# Substitutions in an antibody Fv modelled against a PPPDE domain-containing protein

The starting design is an antibody Fv set against a largely hydrophobic surface of a PPPDE domain-containing protein from Opisthokonta.

Target: MTSEKVTLYLYDLSRGLAKIYSQQLTGQQFEGIWHTAIVVYGTEYYYASGIQTAIPGQTHHGQPYKTFDMGETFIPKDVFLEFLQDISPRYTEKTYDLFEHNCNNFSNEVSQFLTGKNIPEFITNLPREALNT

Starting design: VH: EVQLVESGGGLVQPGGSLRLSCAASGFTFSSYAMSWVRQAPGKGLEWVSVITTGGTTNYADSVKGRFTISRHNSKNTLYLQMNSLRAEDTAVYYCARTRLSLGVWGQGTTVTVSS VL: DIVMTQSPSFLSASVGDRVTITCRASQGIHDLFLAWYQQKPGKAPKLLIYAASILQSGVPSRFSGSGSGTEFTLTISSLQPEDFATYYCQQFDFSLSYTFGQGTKLEIK

Backbone model:
Amino acid sequence: MTSEKVTLYLYDLSRGLAKIYSQQLTGQQFEGIWHTAIVVYGTEYYYASGIQTAIPGQTHHGQPYKTFDMGETFIPKDVFLEFLQDISPRYTEKTYDLFEHNCNNFSNEVSQFLTGKNIPEFITNLPREALNT
Amino acid sequence: EVQLVESGGGLVQPGGSLRLSCAASGFTFSSYAMSWVRQAPGKGLEWVSVITTGGTTNYADSVKGRFTISRHNSKNTLYLQMNSLRAEDTAVYYCARTRLSLGVWGQGTTVTVSS
Amino acid sequence: DIVMTQSPSFLSASVGDRVTITCRASQGIHDLFLAWYQQKPGKAPKLLIYAASILQSGVPSRFSGSGSGTEFTLTISSLQPEDFATYYCQQFDFSLSYTFGQGTKLEIK
């Protein structure tokens, strides 16, 4: 029986600039614009235009801002890949929603499946009011 | 009602200068970033400049060094000082209330640079 | 610099048609930074959609936005005569840069 380390990669899609300029542009202070991915079985898994894979840390998102240890999983890779196939109809280009169904919702569902743990709560909090025009 | 009204457009010779104004009403002007966007006859939209609530500015490369954006918050007015004007600066100039997108636009003022 | 390329540049369609306009970014961008505008001849542009998919107040529900990464779409589910216009996508980044696509002119057959 083999375990695998499950890591959450956290990216700031503003590359530090939201912290500097968000108040001046939106009236609300943002510490970052968060994207996450799950790293397990030597592969980075994330949701964008459907479920995507990459070599860890080698996506167009740049360097992770921070990583979180989500614990270990005893689920074999082939069972995990079946799980991804099963949820794939819910994680398509057309189903993506900035607030309700985004990359961080995907990462949370995968983390729950692999480890039973949620991702840190601050990552999923983007209030609609912050985007008033 | 939120309104933006541009003024100061006109005919000017190449190498000349012109100052555009944008009068804002119906909202707290000092709480919003503001932009200028231009559109040459028959062409698409081109962002020109932005000024944030903190006074930080940026410019399109095509106007950098020649145009200066500024604001006077107590007068609810945005400005664009245009120097060293060229024929390719001929356009309708819009001011826009700005956040991550350009949510409110004025009706524009026409600048013509011609001999 | 990120380049925004729209396709098609010109589109002719009939009332009642479903219309799709595509905007492609030269690099991946976050949905938060993508907006769509409508401009009728002789008028100022009007914000239709911001954050890739959120309708601006007062925009009819036949308009929708979708996409992520490098490809974004604006869809009109049932074209109306008043939808004759030019449509622009636009991206933003926190380096204080705003970039428009070249526009798509939509004509009614």

Numbering is sequential along each chain. Light-chain CDR-L3 lies against the target's helical stretch from Leu17 to Leu25, while heavy-chain CDR-H2 and CDR-H3 hydrogen-bond to target Gln24 and Thr26. Light-chain Tyr50 rests on a second patch, at target Leu131 and Thr133.

All structures here come from modelling, and all binding effects are computed from them rather than measured. Each round modifies the current lead, initially the starting design, and is compared with it.

## Round 1: tryptophan in place of light-chain Phe92

Predicted binding is improved, and this CDR-L3 substitution enters the current lead. Both rings contact target Leu25, which the larger indole may cover more fully. Elsewhere, heavy-chain Gly54 gains a hydrogen bond to target Gln24, while heavy-chain Thr53 and Arg99 lose theirs, so the cause may not be purely local.

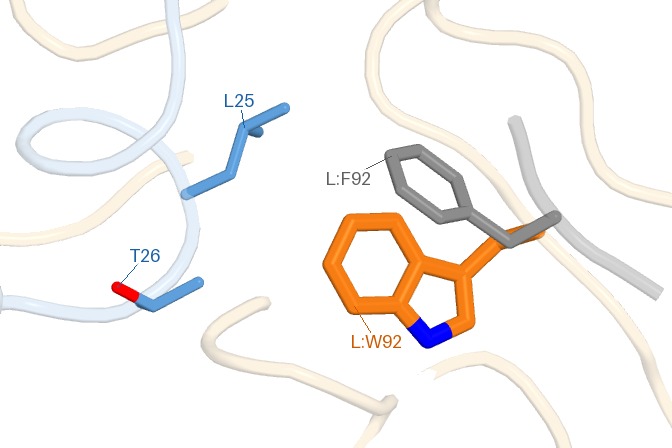
Tryptophan (orange) in place of light-chain Phe92 (gray), with target Leu25 and Thr26 (blue). Here and below, any dashes link polar atoms that lie close in one sampled model; the text counts only contacts that most of the models share.

## Round 2: glutamate in place of light-chain Asp31

This CDR-L1 substitution leaves predicted binding unchanged and is not kept. The longer side chain retains contact with target Leu98 and hydrogen-bonds to target Tyr96. However, light-chain Glu71 now approaches target Glu93, and their repulsion may offset the gain.

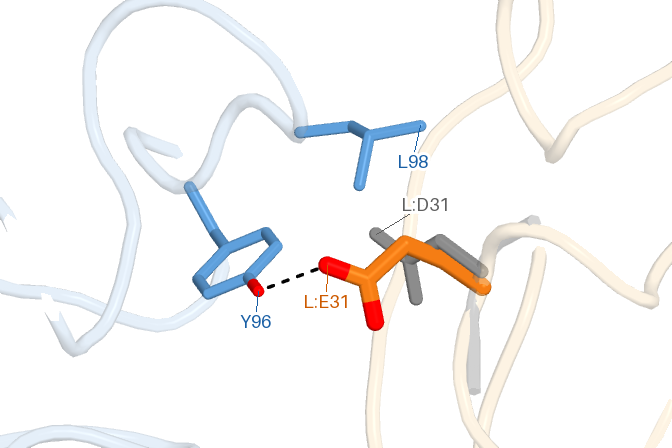
Glutamate in place of light-chain Asp31, with target Tyr96 and Leu98.

## Round 3: leucine in place of light-chain Ser95

Predicted binding is reduced, so CDR-L3 keeps its serine. Leucine settles against target Leu17, which serine only grazes, but neighbouring light-chain Phe94 exchanges contact with target Phe30 for Ser14. That lost aromatic contact may outweigh the new packing.

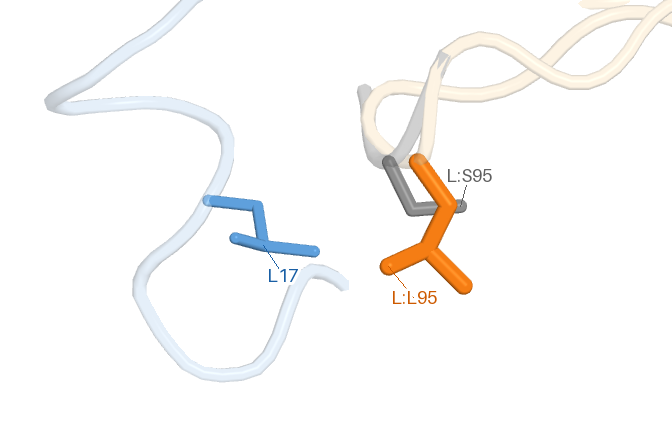
Leucine in place of light-chain Ser95, with target Leu17.

## Round 4: tyrosine in place of heavy-chain Arg97

With this substitution at the base of CDR-H3, predicted binding is reduced. Arginine hydrogen-bonds to the backbone of target Thr133, whereas tyrosine finds no lasting contact, probably because its rigid ring lacks the same reach. Arginine stays.

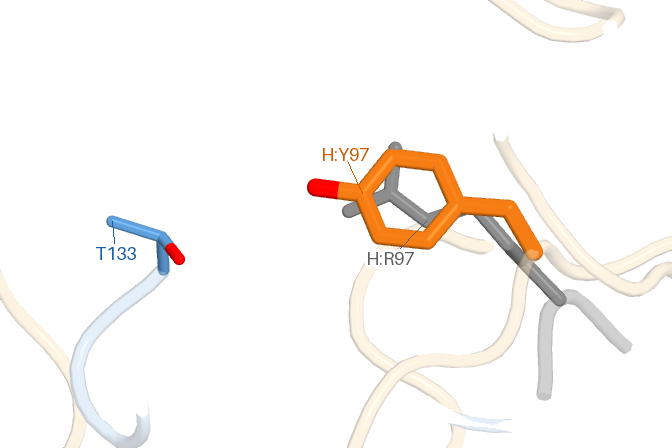
Tyrosine in place of heavy-chain Arg97, with target Thr133.

## Round 5: arginine in place of light-chain Tyr50

This framework substitution greatly reduces predicted binding and is discarded. Tyrosine lies along target Leu131, Asn132 and Thr133 and hydrogen-bonds to the Leu131 backbone. Arginine preserves that bond but contacts only Leu131, suggesting that the ring's broad face matters.

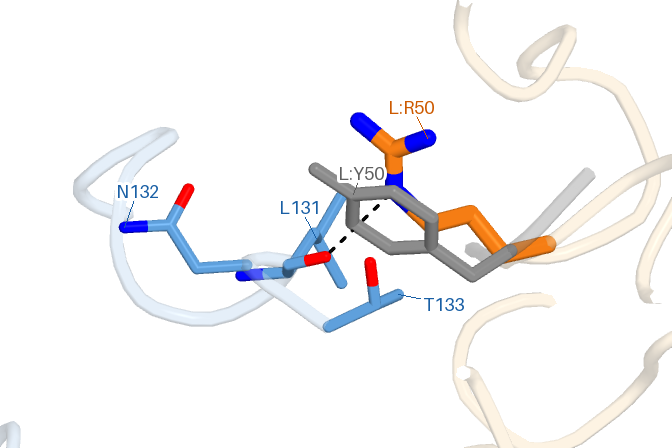
Arginine in place of light-chain Tyr50, with target Leu131 to Thr133.

## Round 6: valine in place of heavy-chain Thr52, serine in place of both heavy-chain Leu100 and light-chain Asp31

Predicted binding is unchanged, and the current lead stands. Valine still touches target Gln24 but cannot hydrogen-bond through its side chain. In CDR-H3, serine keeps the backbone bond to target Leu25 while giving up leucine's packing against Thr26, Leu131 and Asn132. The light-chain serine only brushes target Leu98. Although light-chain Leu96 gains contact with target Tyr21, the contacts do not readily explain this tolerance.

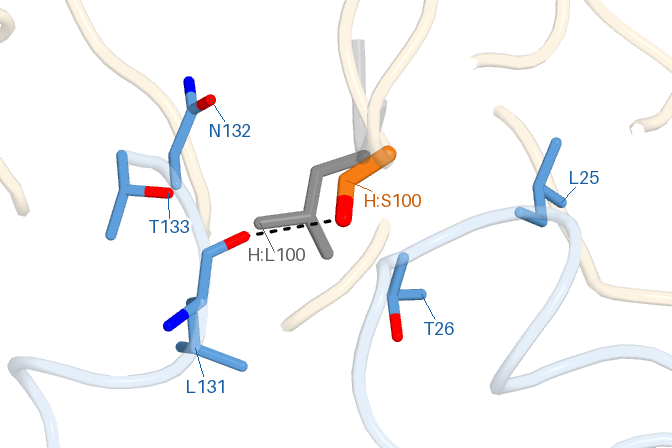
Serine in place of heavy-chain Leu100, with target Leu25, Thr26, Leu131 and Asn132.

## Round 7: tyrosine in place of both heavy-chain Gly54 and Thr56, aspartate in place of light-chain Ile54

Together these greatly reduce predicted binding, and none is retained. The variant cannot be placed reliably, so its contacts are unknown. Aspartate would put charge where isoleucine, in CDR-L2, meets target Phe99, Arg128 and Leu131, and the tyrosines might crowd CDR-H2 against target Tyr21 and Gln24. No single substitution can be blamed.

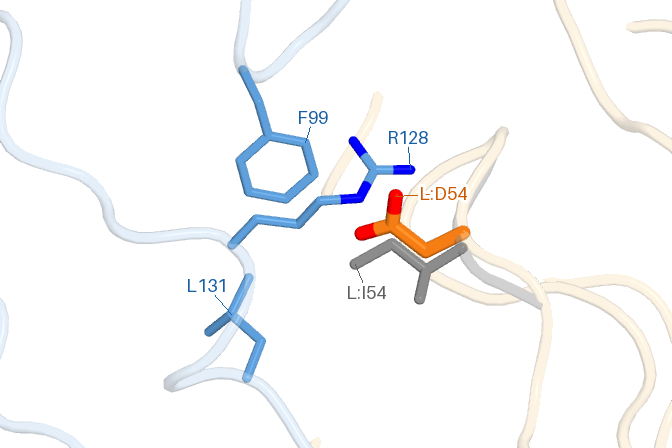
Aspartate in place of light-chain Ile54, laid onto the earlier design's pose, with target Phe99, Arg128 and Leu131.

## Round 8: serine in place of light-chain Tyr50

Predicted binding is sharply reduced, and tyrosine remains. Serine makes no stable contact, forfeiting both the packing along target Leu131 to Thr133 and the backbone hydrogen bond. Taken with the arginine variant, this suggests that a hydrogen-bond donor is insufficient without the ring.

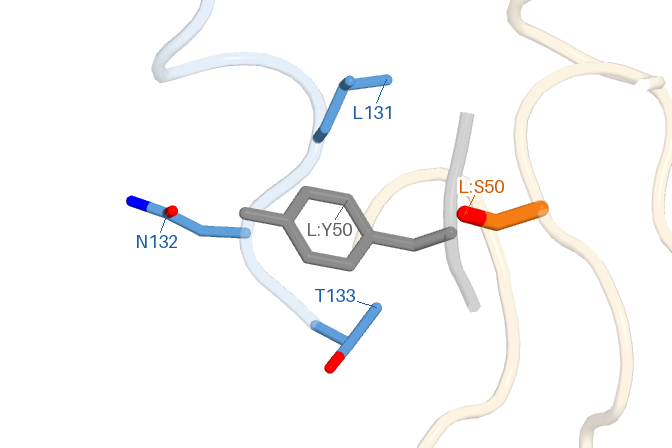
Serine in place of light-chain Tyr50, with target Leu131 to Thr133.

## Round 9: phenylalanine in place of heavy-chain Tyr32

Removing this CDR-H1 hydroxyl reduces predicted binding, so the current lead is kept. Either ring merely skims target Thr133, leaving no clear local explanation. The effect may be indirect, since light-chain Tyr50 and Ile54 lose contact with target Asn132 and Leu131, respectively.

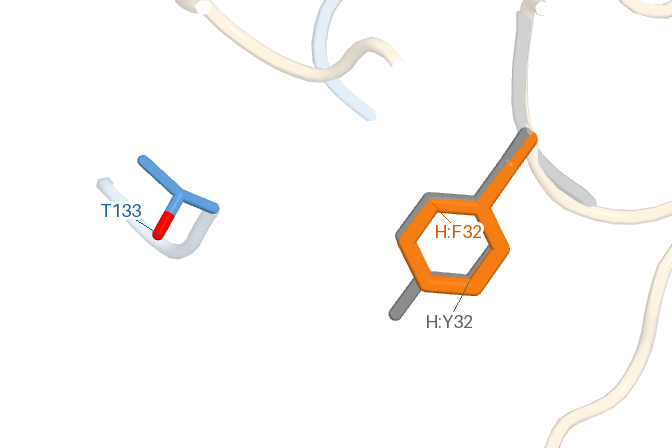
Phenylalanine in place of heavy-chain Tyr32, with target Thr133.

## Round 10: leucine in place of heavy-chain Thr53

Here predicted binding is greatly reduced, and the substitution is dropped. Threonine has only marginal contact with target Gln24, yet the leucine variant yields no dependable arrangement of the complex. The extra bulk perhaps disturbs CDR-H2, whose flanking residues hydrogen-bond to that glutamine.

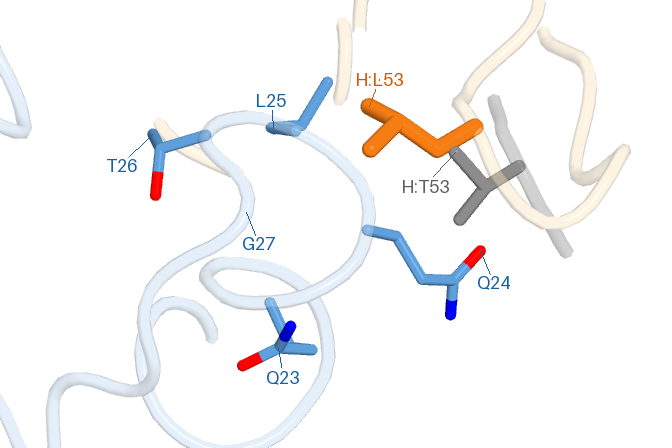
Leucine in place of heavy-chain Thr53, with target Gln23 to Gly27.

## Round 11: isoleucine in place of heavy-chain Thr56

The outcome is reduced predicted binding, and CDR-H2 retains threonine. Both branched side chains lean on target Tyr21, so added hydrophobicity brings no new partner. Small shifts elsewhere do not clearly account for the decline.

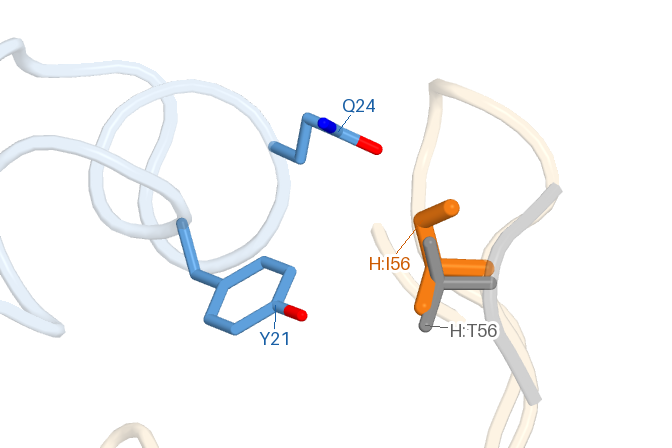
Isoleucine in place of heavy-chain Thr56, with target Tyr21 and Gln24.

## Round 12: glutamine in place of light-chain Asp93, leucine in place of Phe94, threonine in place of Tyr98

These CDR-L3 substitutions markedly reduce predicted binding and are set aside. In the current lead, light-chain Phe94 nestles among target Leu17, Tyr21, Leu25, Phe30 and Ile33, while the other two residues scarcely reach Leu25. Leucine may underfill this hydrophobic hollow, but the variant has no trustworthy placement and the effects cannot be separated.

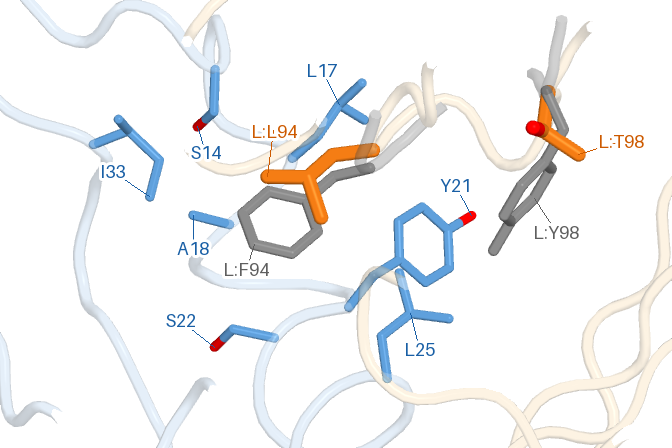
Leucine and threonine in place of light-chain Phe94 and Tyr98, with target Leu17, Tyr21, Leu25 and Ile33.

## Round 13: arginine in place of heavy-chain Gly54, asparagine in place of light-chain His30, aspartate in place of light-chain Ser53

Predicted binding is strongly reduced, leaving the current lead as it is. Arginine touches target Gln24 without glycine's backbone hydrogen bond, and asparagine, in CDR-L1, loses histidine's packing against target Ile33 and Leu98. In CDR-L2, where serine is peripheral, aspartate forms a salt bridge with target Arg128 but sits near the like-charged Asp97. Each substitution could contribute.

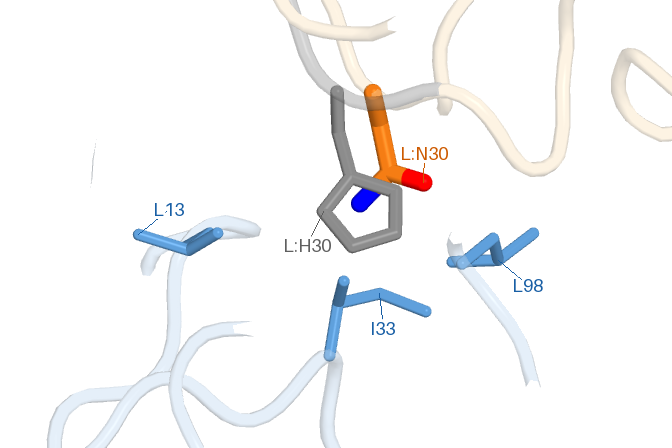
Asparagine in place of light-chain His30, with target Leu13, Ile33 and Leu98.

## Round 14: serine in place of heavy-chain Thr98, methionine in place of Leu100, alanine in place of Ser101

This CDR-H3 combination improves predicted binding and is carried forward. Like leucine, methionine contacts target Thr26, Leu131 and Asn132, but its backbone hydrogen bond goes to Asn132 instead of Leu25. The flanking positions make little contact before or after. Heavy-chain Ala33 and Thr52 also reach target Leu25, and heavy-chain Thr53 forms a backbone bond with target Gln24. The loop may sit more comfortably, though no substitution is isolated as the cause.

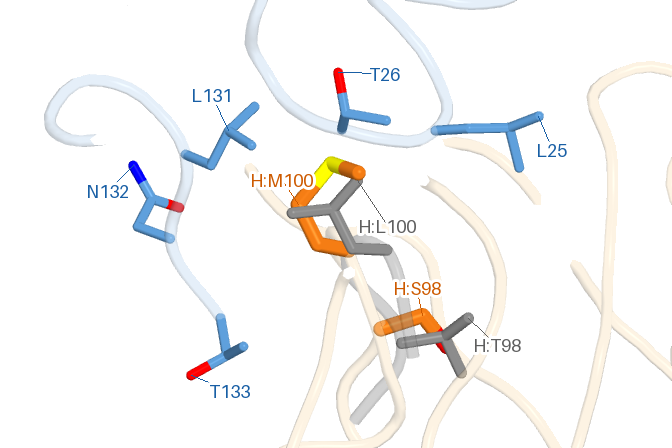
Methionine and serine in place of heavy-chain Leu100 and Thr98, with target Leu25, Thr26, Leu131 and Asn132.

## The resulting design and what the target favors

The best design combines light-chain Trp92 with heavy-chain Ser98, Met100 and Ala101. Its predicted binding is greatly improved over the start, and its interface is modelled with moderate confidence.

Final design: VH: EVQLVESGGGLVQPGGSLRLSCAASGFTFSSYAMSWVRQAPGKGLEWVSVITTGGTTNYADSVKGRFTISRHNSKNTLYLQMNSLRAEDTAVYYCARSRMALGVWGQGTTVTVSS VL: DIVMTQSPSFLSASVGDRVTITCRASQGIHDLFLAWYQQKPGKAPKLLIYAASILQSGVPSRFSGSGSGTEFTLTISSLQPEDFATYYCQQWDFSLSYTFGQGTKLEIK

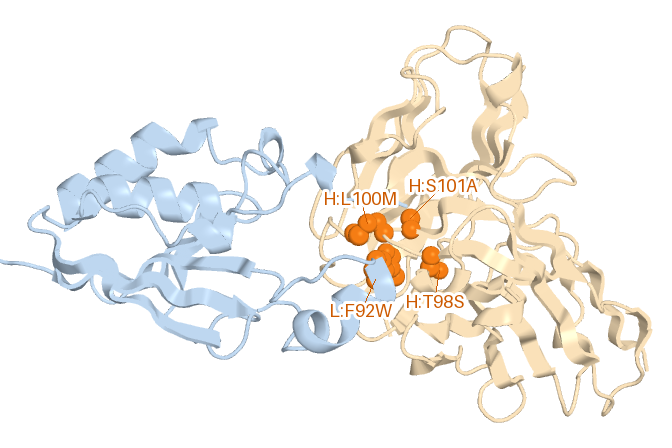
The final complex, with the target pale blue, the binder pale orange and side chains differing from the start as orange spheres.

The predictions favor aromatic coverage of both target patches: light-chain Trp92 against target Leu25 and Thr26, and light-chain Tyr50 along target Leu131 to Thr133. Less directly, they support keeping aromatic Phe94 and hydrophobic Ile54 in the light chain. In the heavy chain, they favor Arg97 as a long hydrogen-bond donor, Tyr32 with its hydroxyl, the Ser98, Met100 and Ala101 combination, and a compact CDR-H2 beside target Gln24. They disfavor removing interface rings, placing leucine at light-chain position 95, and exchanging heavy-chain Thr53 or Thr56 for bulkier hydrophobic side chains.